Engineer: This site poses a mixed chemical problem: a helical surface where charged and polar side chains, which favor water, lie beside greasy ones, which favor burial. The target is a putative bacterial pterin-4-alpha-carbinolamine dehydratase, and the binder is a nanobody, numbered sequentially along its chain.

Target: MELSEKKCISCEGAGSALADEEVEAMLMQIPGWEVSGIRIERTFRLSNFVEAMKLANQIAEIAEQENHHPDLHISWGKVRVELSTHSVGGLSENDFIVAAKINKIWDREEHEQAI

Starting binder: EVQLQESGGGLVQAGGSLRLSCAASGSDLSSDNMGWYRQAPGKQREVVAVILSTGSTFYVDSVKGRFTISRDNAKNTVYLQMNSLKPEDTAVYYCNVRLKRSGGRHEWGKGTLVTVSS

Backbone model:
Amino acid sequence: MELSEKKCISCEGAGSALADEEVEAMLMQIPGWEVSGIRIERTFRLSNFVEAMKLANQIAEIAEQENHHPDLHISWGKVRVELSTHSVGGLSENDFIVAAKINKIWDREEHEQAI
Amino acid sequence: EVQLQESGGGLVQAGGSLRLSCAASGSDLSSDNMGWYRQAPGKQREVVAVILSTGSTFYVDSVKGRFTISRDNAKNTVYLQMNSLKPEDTAVYYCNVRLKRSGGRHEWGKGTLVTVSS
């Protein structure tokens, strides 16, 4: 099952942070994301502030549906998204599930689907 | 410049096999993670298989047991052996590398078409 098709589990059920090898494999499934400390992040660039807010709202819907919320940094033409799982002090599969769903929305809007 | 060139696509009957190759140039990729992705008509690009620089492999459930990813670091090449092909495997297959030195940026090949007829 693809990450974007999975459902986040509760933080209490996550257990421990993912091992480095698991993180490496999951990063391959979410192009554009990178590790920054104990978080993964991606910066999306858009044409203006209204478009940045539109993306942020789409991300908010995903976060509410999955009950797993990123930190968002919104400025003119830019949204930087940071994900981590504080209950495990690092990264869990939930972080990658949300990241993959964000990528799916981004790719569906034709920002990065061309090769 | 890193450049990725896929080959080995084509038309094959269901139940058949194909082997895709992805030759890399412009840099030695032996320390980078690589993968195969596919995009079926009207669908978004999806991961198929991943091979880490350590040799560890990961597969999407729909291909597990049928597809095998491997790499030959001496040839700077990654492969995808596709067995027991099904019509739903029809897609353009893309090679990908995640470049550690470029902040984890992904580089993509141009793709090779695989068509599986019933």

Analyst: Every structure and binding effect here is a model's prediction, with no assay behind it. Each mutant alters the binder and is compared with the template, the best design so far.

Engineer: Does glutamate in place of Arg98, in CDR3, push affinity up or down?

Analyst: Down, by prediction. Arginine lies against the target's Leu27 and Met28 and hydrogen-bonds to its Trp33 backbone. Glutamate leaves no reliable pose, perhaps because it brings negative charge to an acidic neighborhood.

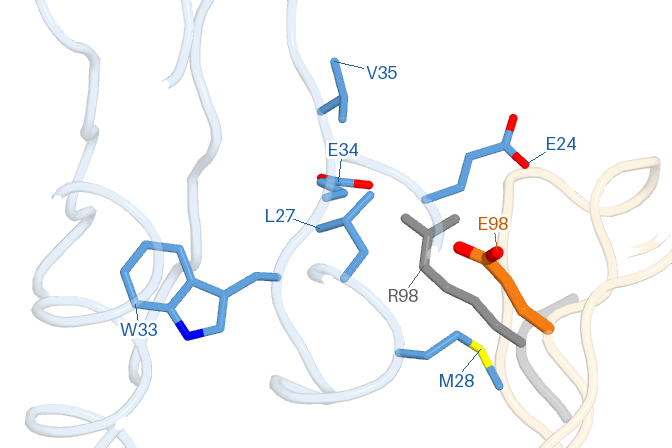
Glutamate in place of Arg98 near the target's Leu27, Met28 and Trp33, with old side chain gray, new orange and target blue. Each close-up shows one of several predicted models, with close polar atoms joined by dashes; the text goes by what most predictions agree on, which may be fewer bonds.

Engineer: Is asparagine in place of Ser56, in CDR2, worth pursuing?

Analyst: No, predicted binding is worse. Serine hydrogen-bonds to the target's Glu21. Asparagine could too, in principle, but the pose becomes uncertain, leaving the cause unclear.

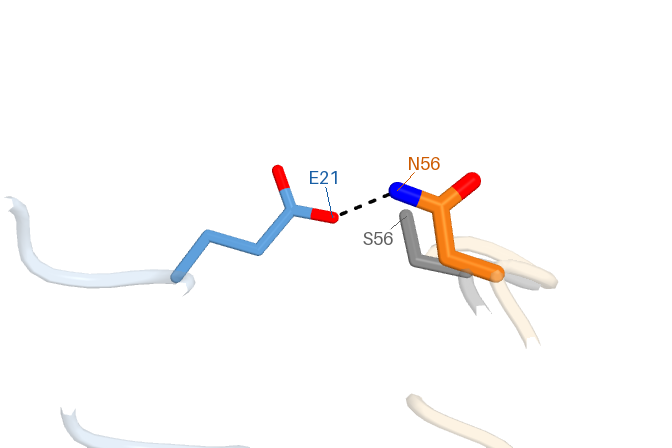
Asparagine in place of Ser56, with the target's Glu21.

Engineer: What would you anticipate from glycine in place of Asn33, isoleucine in place of Arg98 and glutamine in place of His106?

Analyst: A steep predicted decline, with no dependable pose. All three original residues touch the target's Met28, and Asn33, in CDR1, hydrogen-bonds to its Glu24. The blame can't be divided.

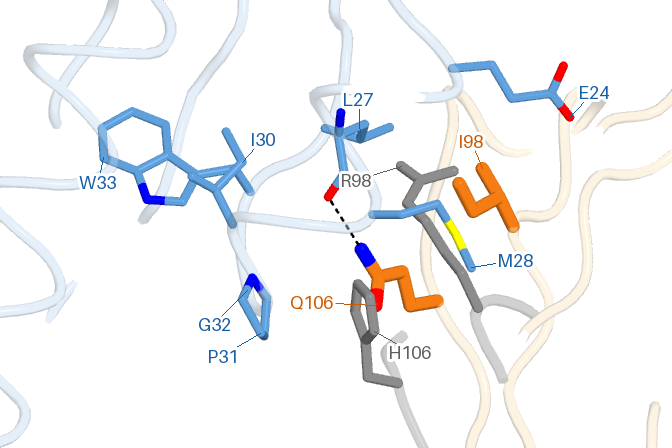
Isoleucine in place of Arg98 and glutamine in place of His106, near the target's Leu27, Met28 and Pro31.

Engineer: Does alanine in place of Phe58 reduce affinity?

Analyst: Yes, computed affinity falls sharply, and the pose becomes doubtful. This CDR2 ring covers the target's Ala25, which a methyl group probably can't reach.

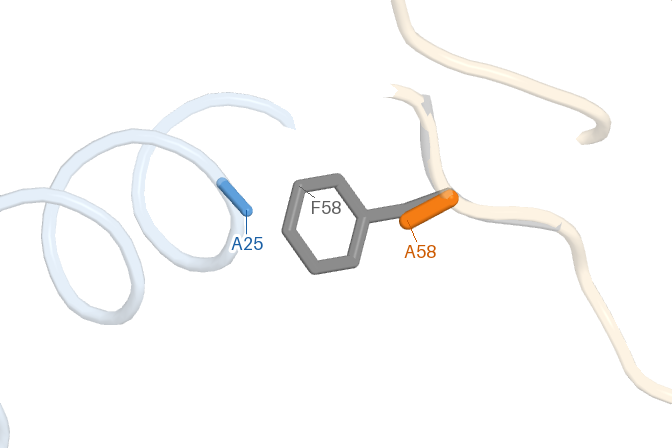
Alanine in place of Phe58, overlaid on the earlier pose, with the target's Ala25.

Engineer: Tell me plainly whether phenylalanine in place of His106 helps or harms binding.

Analyst: It helps in the model, and joins the template. Both CDR3 rings rest on the target's Met28 and Pro31, but the less polar phenylalanine plausibly suits those greasy partners better.

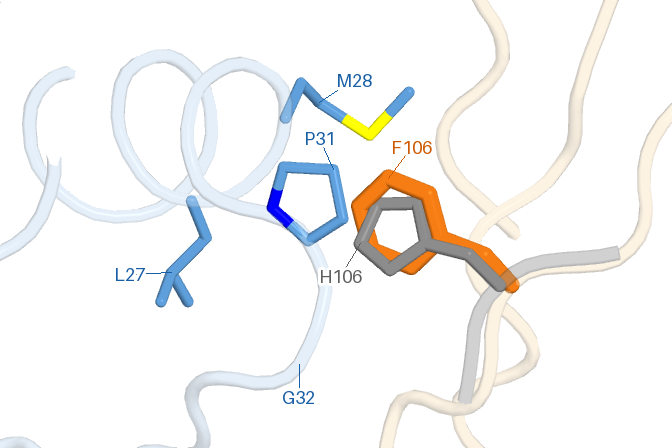
Phenylalanine in place of His106, by the target's Met28 and Pro31.

Engineer: Should asparagine in place of Phe58 keep, gain or lose binding?

Analyst: It's expected to lose binding. The contact with the target's Ala25 goes, and asparagine finds no lasting partner. A large ring may matter here.

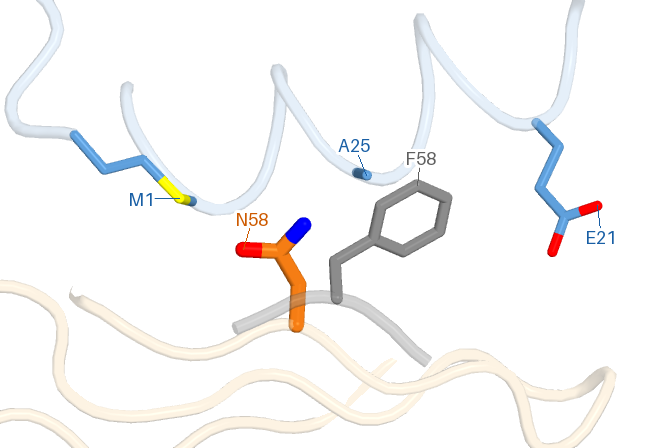
Asparagine in place of Phe58, with the target's Glu21 and Ala25.

Engineer: Which way does valine in place of Phe106 push affinity?

Analyst: Far down, by prediction, with no trustworthy pose. Valine is greasy too, but presumably too short to span the target's Met28 and Pro31 in this arrangement.

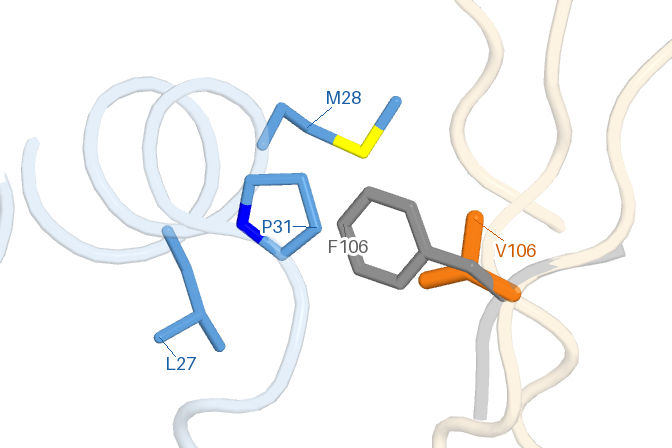
Valine in place of Phe106, near the target's Met28 and Pro31.

Engineer: Is methionine in place of Arg98 worth pursuing?

Analyst: No, modelled binding is weaker. Methionine keeps the contacts with the target's Leu27 and Met28, so arginine's charged tip may contribute something beyond packing.

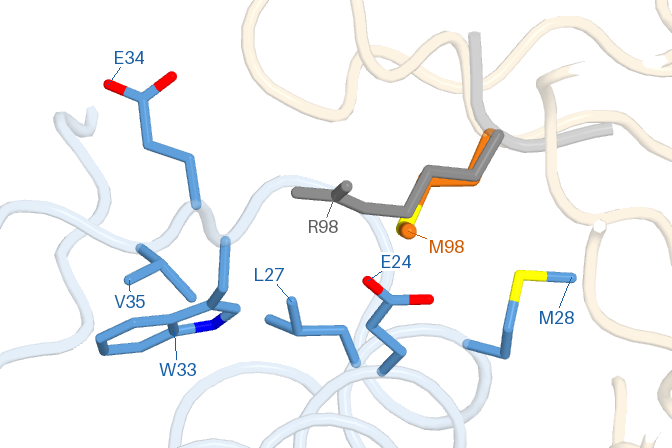
Methionine in place of Arg98, by the target's Leu27 and Met28.

Engineer: What outcome do you anticipate for aspartate in place of Asn33, tyrosine in place of Phe58 and asparagine in place of Arg98?

Analyst: A predicted decline. Aspartate trades a hydrogen bond to the target's Glu24 for a like charge beside it. Tyrosine moves off the target's Ala25 and grazes Gln29, while asparagine loses Leu27 and only brushes Met28. Any of these could contribute.

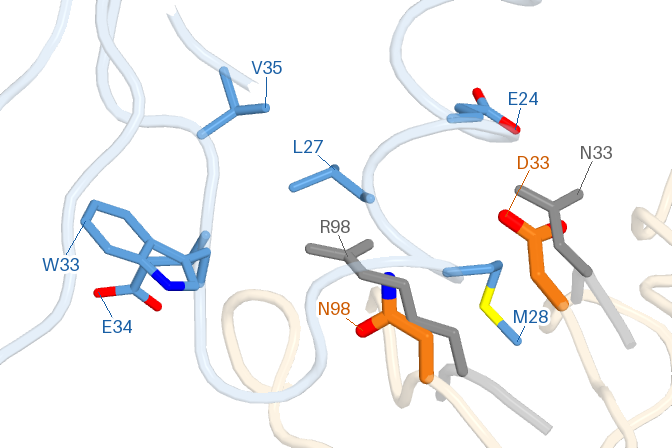
Asparagine in place of Arg98 and aspartate in place of Asn33, near the target's Glu24, Leu27 and Met28.

Engineer: Does tyrosine in place of Phe58, alone, reduce affinity?

Analyst: No, predicted affinity rises, and the template takes it. The local contacts don't explain why, since tyrosine has no steady hold on the target's Ala25. Elsewhere, the binder's framework residues Gln44 and Trp108 gain packing against the target's Lys104 and Pro31, respectively.

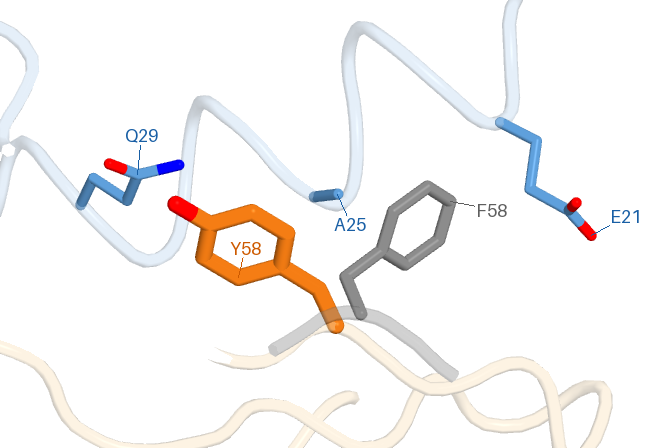
Tyrosine in place of Phe58, with the target's Glu21, Ala25 and Gln29.

Engineer: Do asparagine in place of Ser56, tyrosine in place of Lys100 and valine in place of Phe106 together help or harm?

Analyst: Neither, really, by prediction, so the template stays. The binder docks differently, though. Asn56 hydrogen-bonds to the target's Gln29 instead of Glu21. Tyr100, in CDR3, meets the target's Lys6, Ile9 and Lys7 backbone, whereas lysine only skims Glu24. Val106 leaves the target's Met28 and Pro31, so this says little about valine in the original pose.

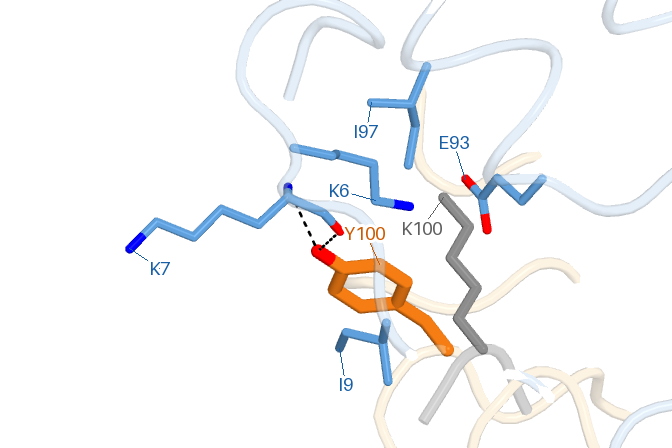
Tyrosine in place of Lys100, with the old binder overlaid on the new pose, by the target's Lys6, Lys7 and Ile9.

Engineer: Is binding kept, gained or lost with glycine in place of Leu52, threonine in place of Ser56 and tyrosine in place of Arg98?

Analyst: A large loss is expected, and no convincing pose emerges. Leu52, in CDR2, lies along the target's Glu21 and Glu24, and glycine has no side chain to do so. The other substitutions also disturb contacts, so none is singled out.

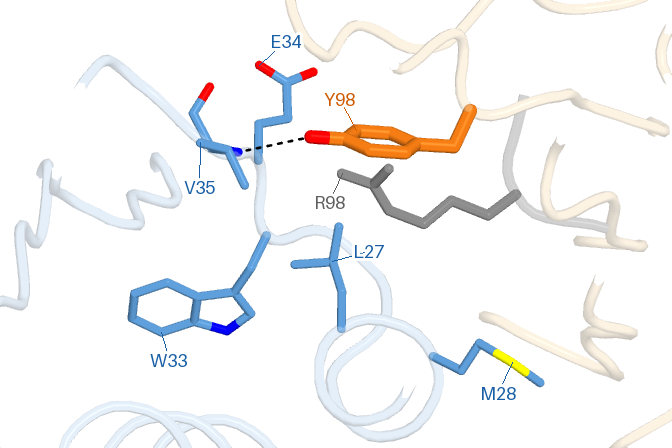
Tyrosine in place of Arg98, near the target's Leu27, Met28 and Trp33.

Engineer: Does affinity go up or down with valine in place of Leu29, tyrosine in place of Val50 and valine in place of Asn96?

Analyst: Up, in the model, and all three enter the template. Val50, in CDR2, touches only the target's Met28. Tyrosine adds packing against Ala25 and Gln29, hydrogen-bonding to the former's backbone and to the latter. Binder position 29 still has no steady contact, position 96 still grazes the target's Met28, and Arg98 loses its backbone hydrogen bond. Tyrosine is the likeliest contributor, but isn't isolated.

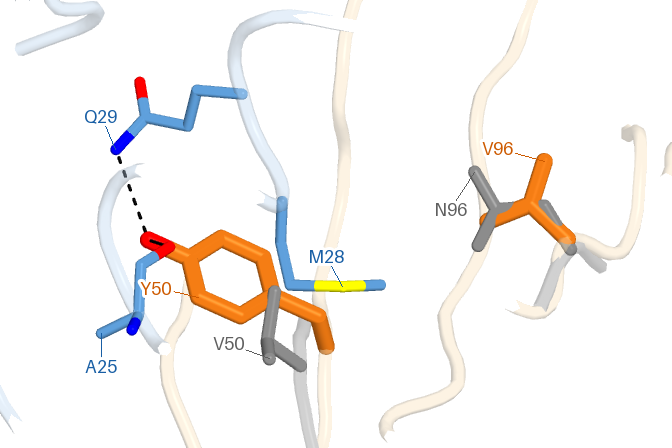
Tyrosine in place of Val50 and valine in place of Asn96, with the target's Ala25, Met28 and Gln29.

Engineer: Is tyrosine in place of Gly35 worth pursuing?

Analyst: No, predicted binding is much worse, with no settled pose. This CDR1 glycine just brushes the target's Met28, and there is probably no room for a ring.

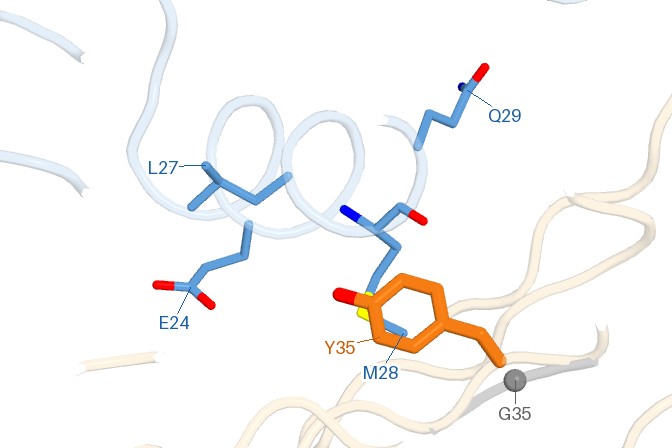
Tyrosine in place of Gly35, overlaid on the earlier pose, near the target's Leu27, Met28 and Gln29.

Engineer: What would you anticipate from aspartate in place of Tyr50?

Analyst: A computed decline. Aspartate still touches the target's Met28 but loses the packing and hydrogen bonds at Ala25 and Gln29, suggesting that tyrosine's reach matters.

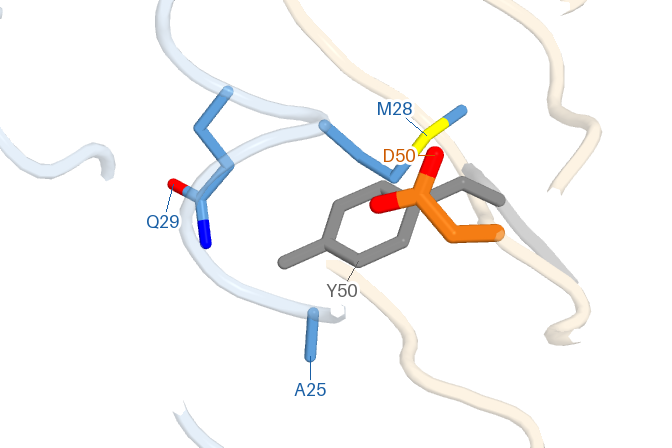
Aspartate in place of Tyr50, with the target's Ala25, Met28 and Gln29.

Engineer: Do serine in place of Tyr50, aspartate in place of Ser56 and tyrosine in place of Val96 reduce affinity?

Analyst: Yes, predicted affinity drops steeply, and the pose is unreliable. Serine gives up the ring, aspartate may repel the target's Glu21, and tyrosine may crowd its Met28. Their shares are unknown.

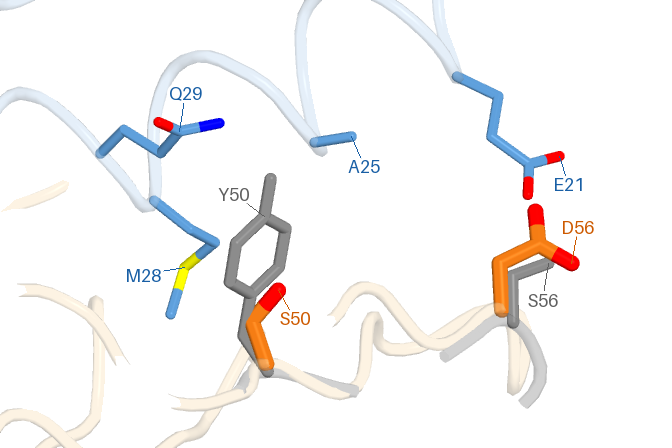
Serine in place of Tyr50 and aspartate in place of Ser56, overlaid on the earlier pose, near the target's Glu21, Ala25 and Met28.

Engineer: Does histidine in place of Phe106 help or harm?

Analyst: It harms predicted binding greatly. Histidine keeps the target's Pro31 and hydrogen-bonds to its Leu27 backbone, but loses Met28. The binder's Val47 and Leu52 also shed contacts, although Arg98 gains a salt bridge to the target's Glu24. Nonpolar cover seems worth more here than the added polar bonds.

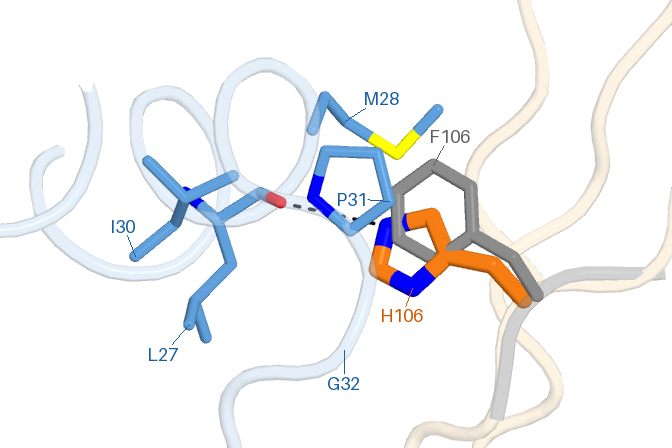
Histidine in place of Phe106, by the target's Leu27, Met28 and Pro31.

Engineer: Should isoleucine in place of Lys100 keep, gain or lose binding?

Analyst: It's expected to keep it, and the template stands. Lysine hardly reaches the target's Glu24, and isoleucine makes no stable contact, so this position seems peripheral. Arg98 gains a salt bridge to that glutamate without evident benefit.

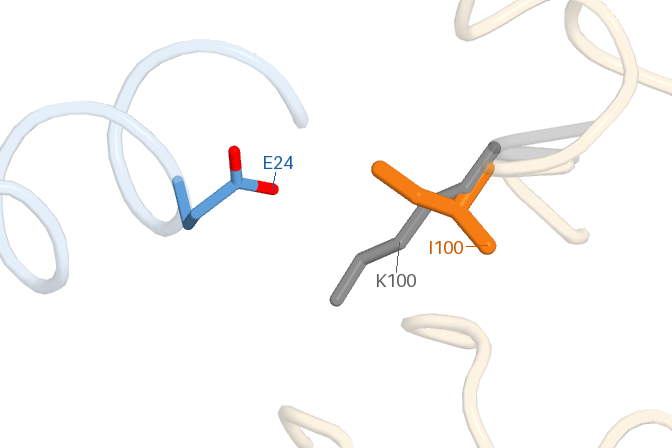
Isoleucine in place of Lys100, with the target's Glu24.

Engineer: Which design is best overall?

Analyst: The template carrying Val29, Tyr50, Tyr58, Val96 and Phe106. It is predicted to bind far better than the starting nanobody, with a confidently modelled interface.

Final binder: EVQLQESGGGLVQAGGSLRLSCAASGSDVSSDNMGWYRQAPGKQREVVAYILSTGSTYYVDSVKGRFTISRDNAKNTVYLQMNSLKPEDTAVYYCVVRLKRSGGRFEWGKGTLVTVSS

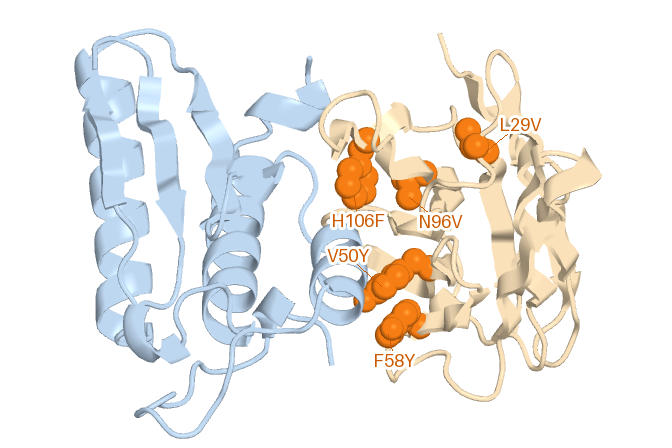
The final complex, target pale blue and binder pale orange, with side chains that differ from the start as orange spheres.

Engineer: So what does this target want from a binder?

Analyst: The predictions favor aromatic cover around the target's Ala25, Met28, Gln29 and Pro31. That means phenylalanine at binder position 106, tyrosine at 50 for packing and hydrogen bonds, and a ring at 58, preferably tyrosine, which does rest on the target's Ala25 in the final model. They favor keeping Arg98 against the target's Leu27 and Met28, and Ser56 bonded to its Glu21. The binder's Asn33, Leu52 and framework residues Tyr37, Gln44, Val47 and Trp108 also carry contacts, though none is varied alone. In this pose, the predictions argue against bulk at binder position 35, smaller side chains at 50, 58 or 106, and negative charge facing the target's Glu21 and Glu24.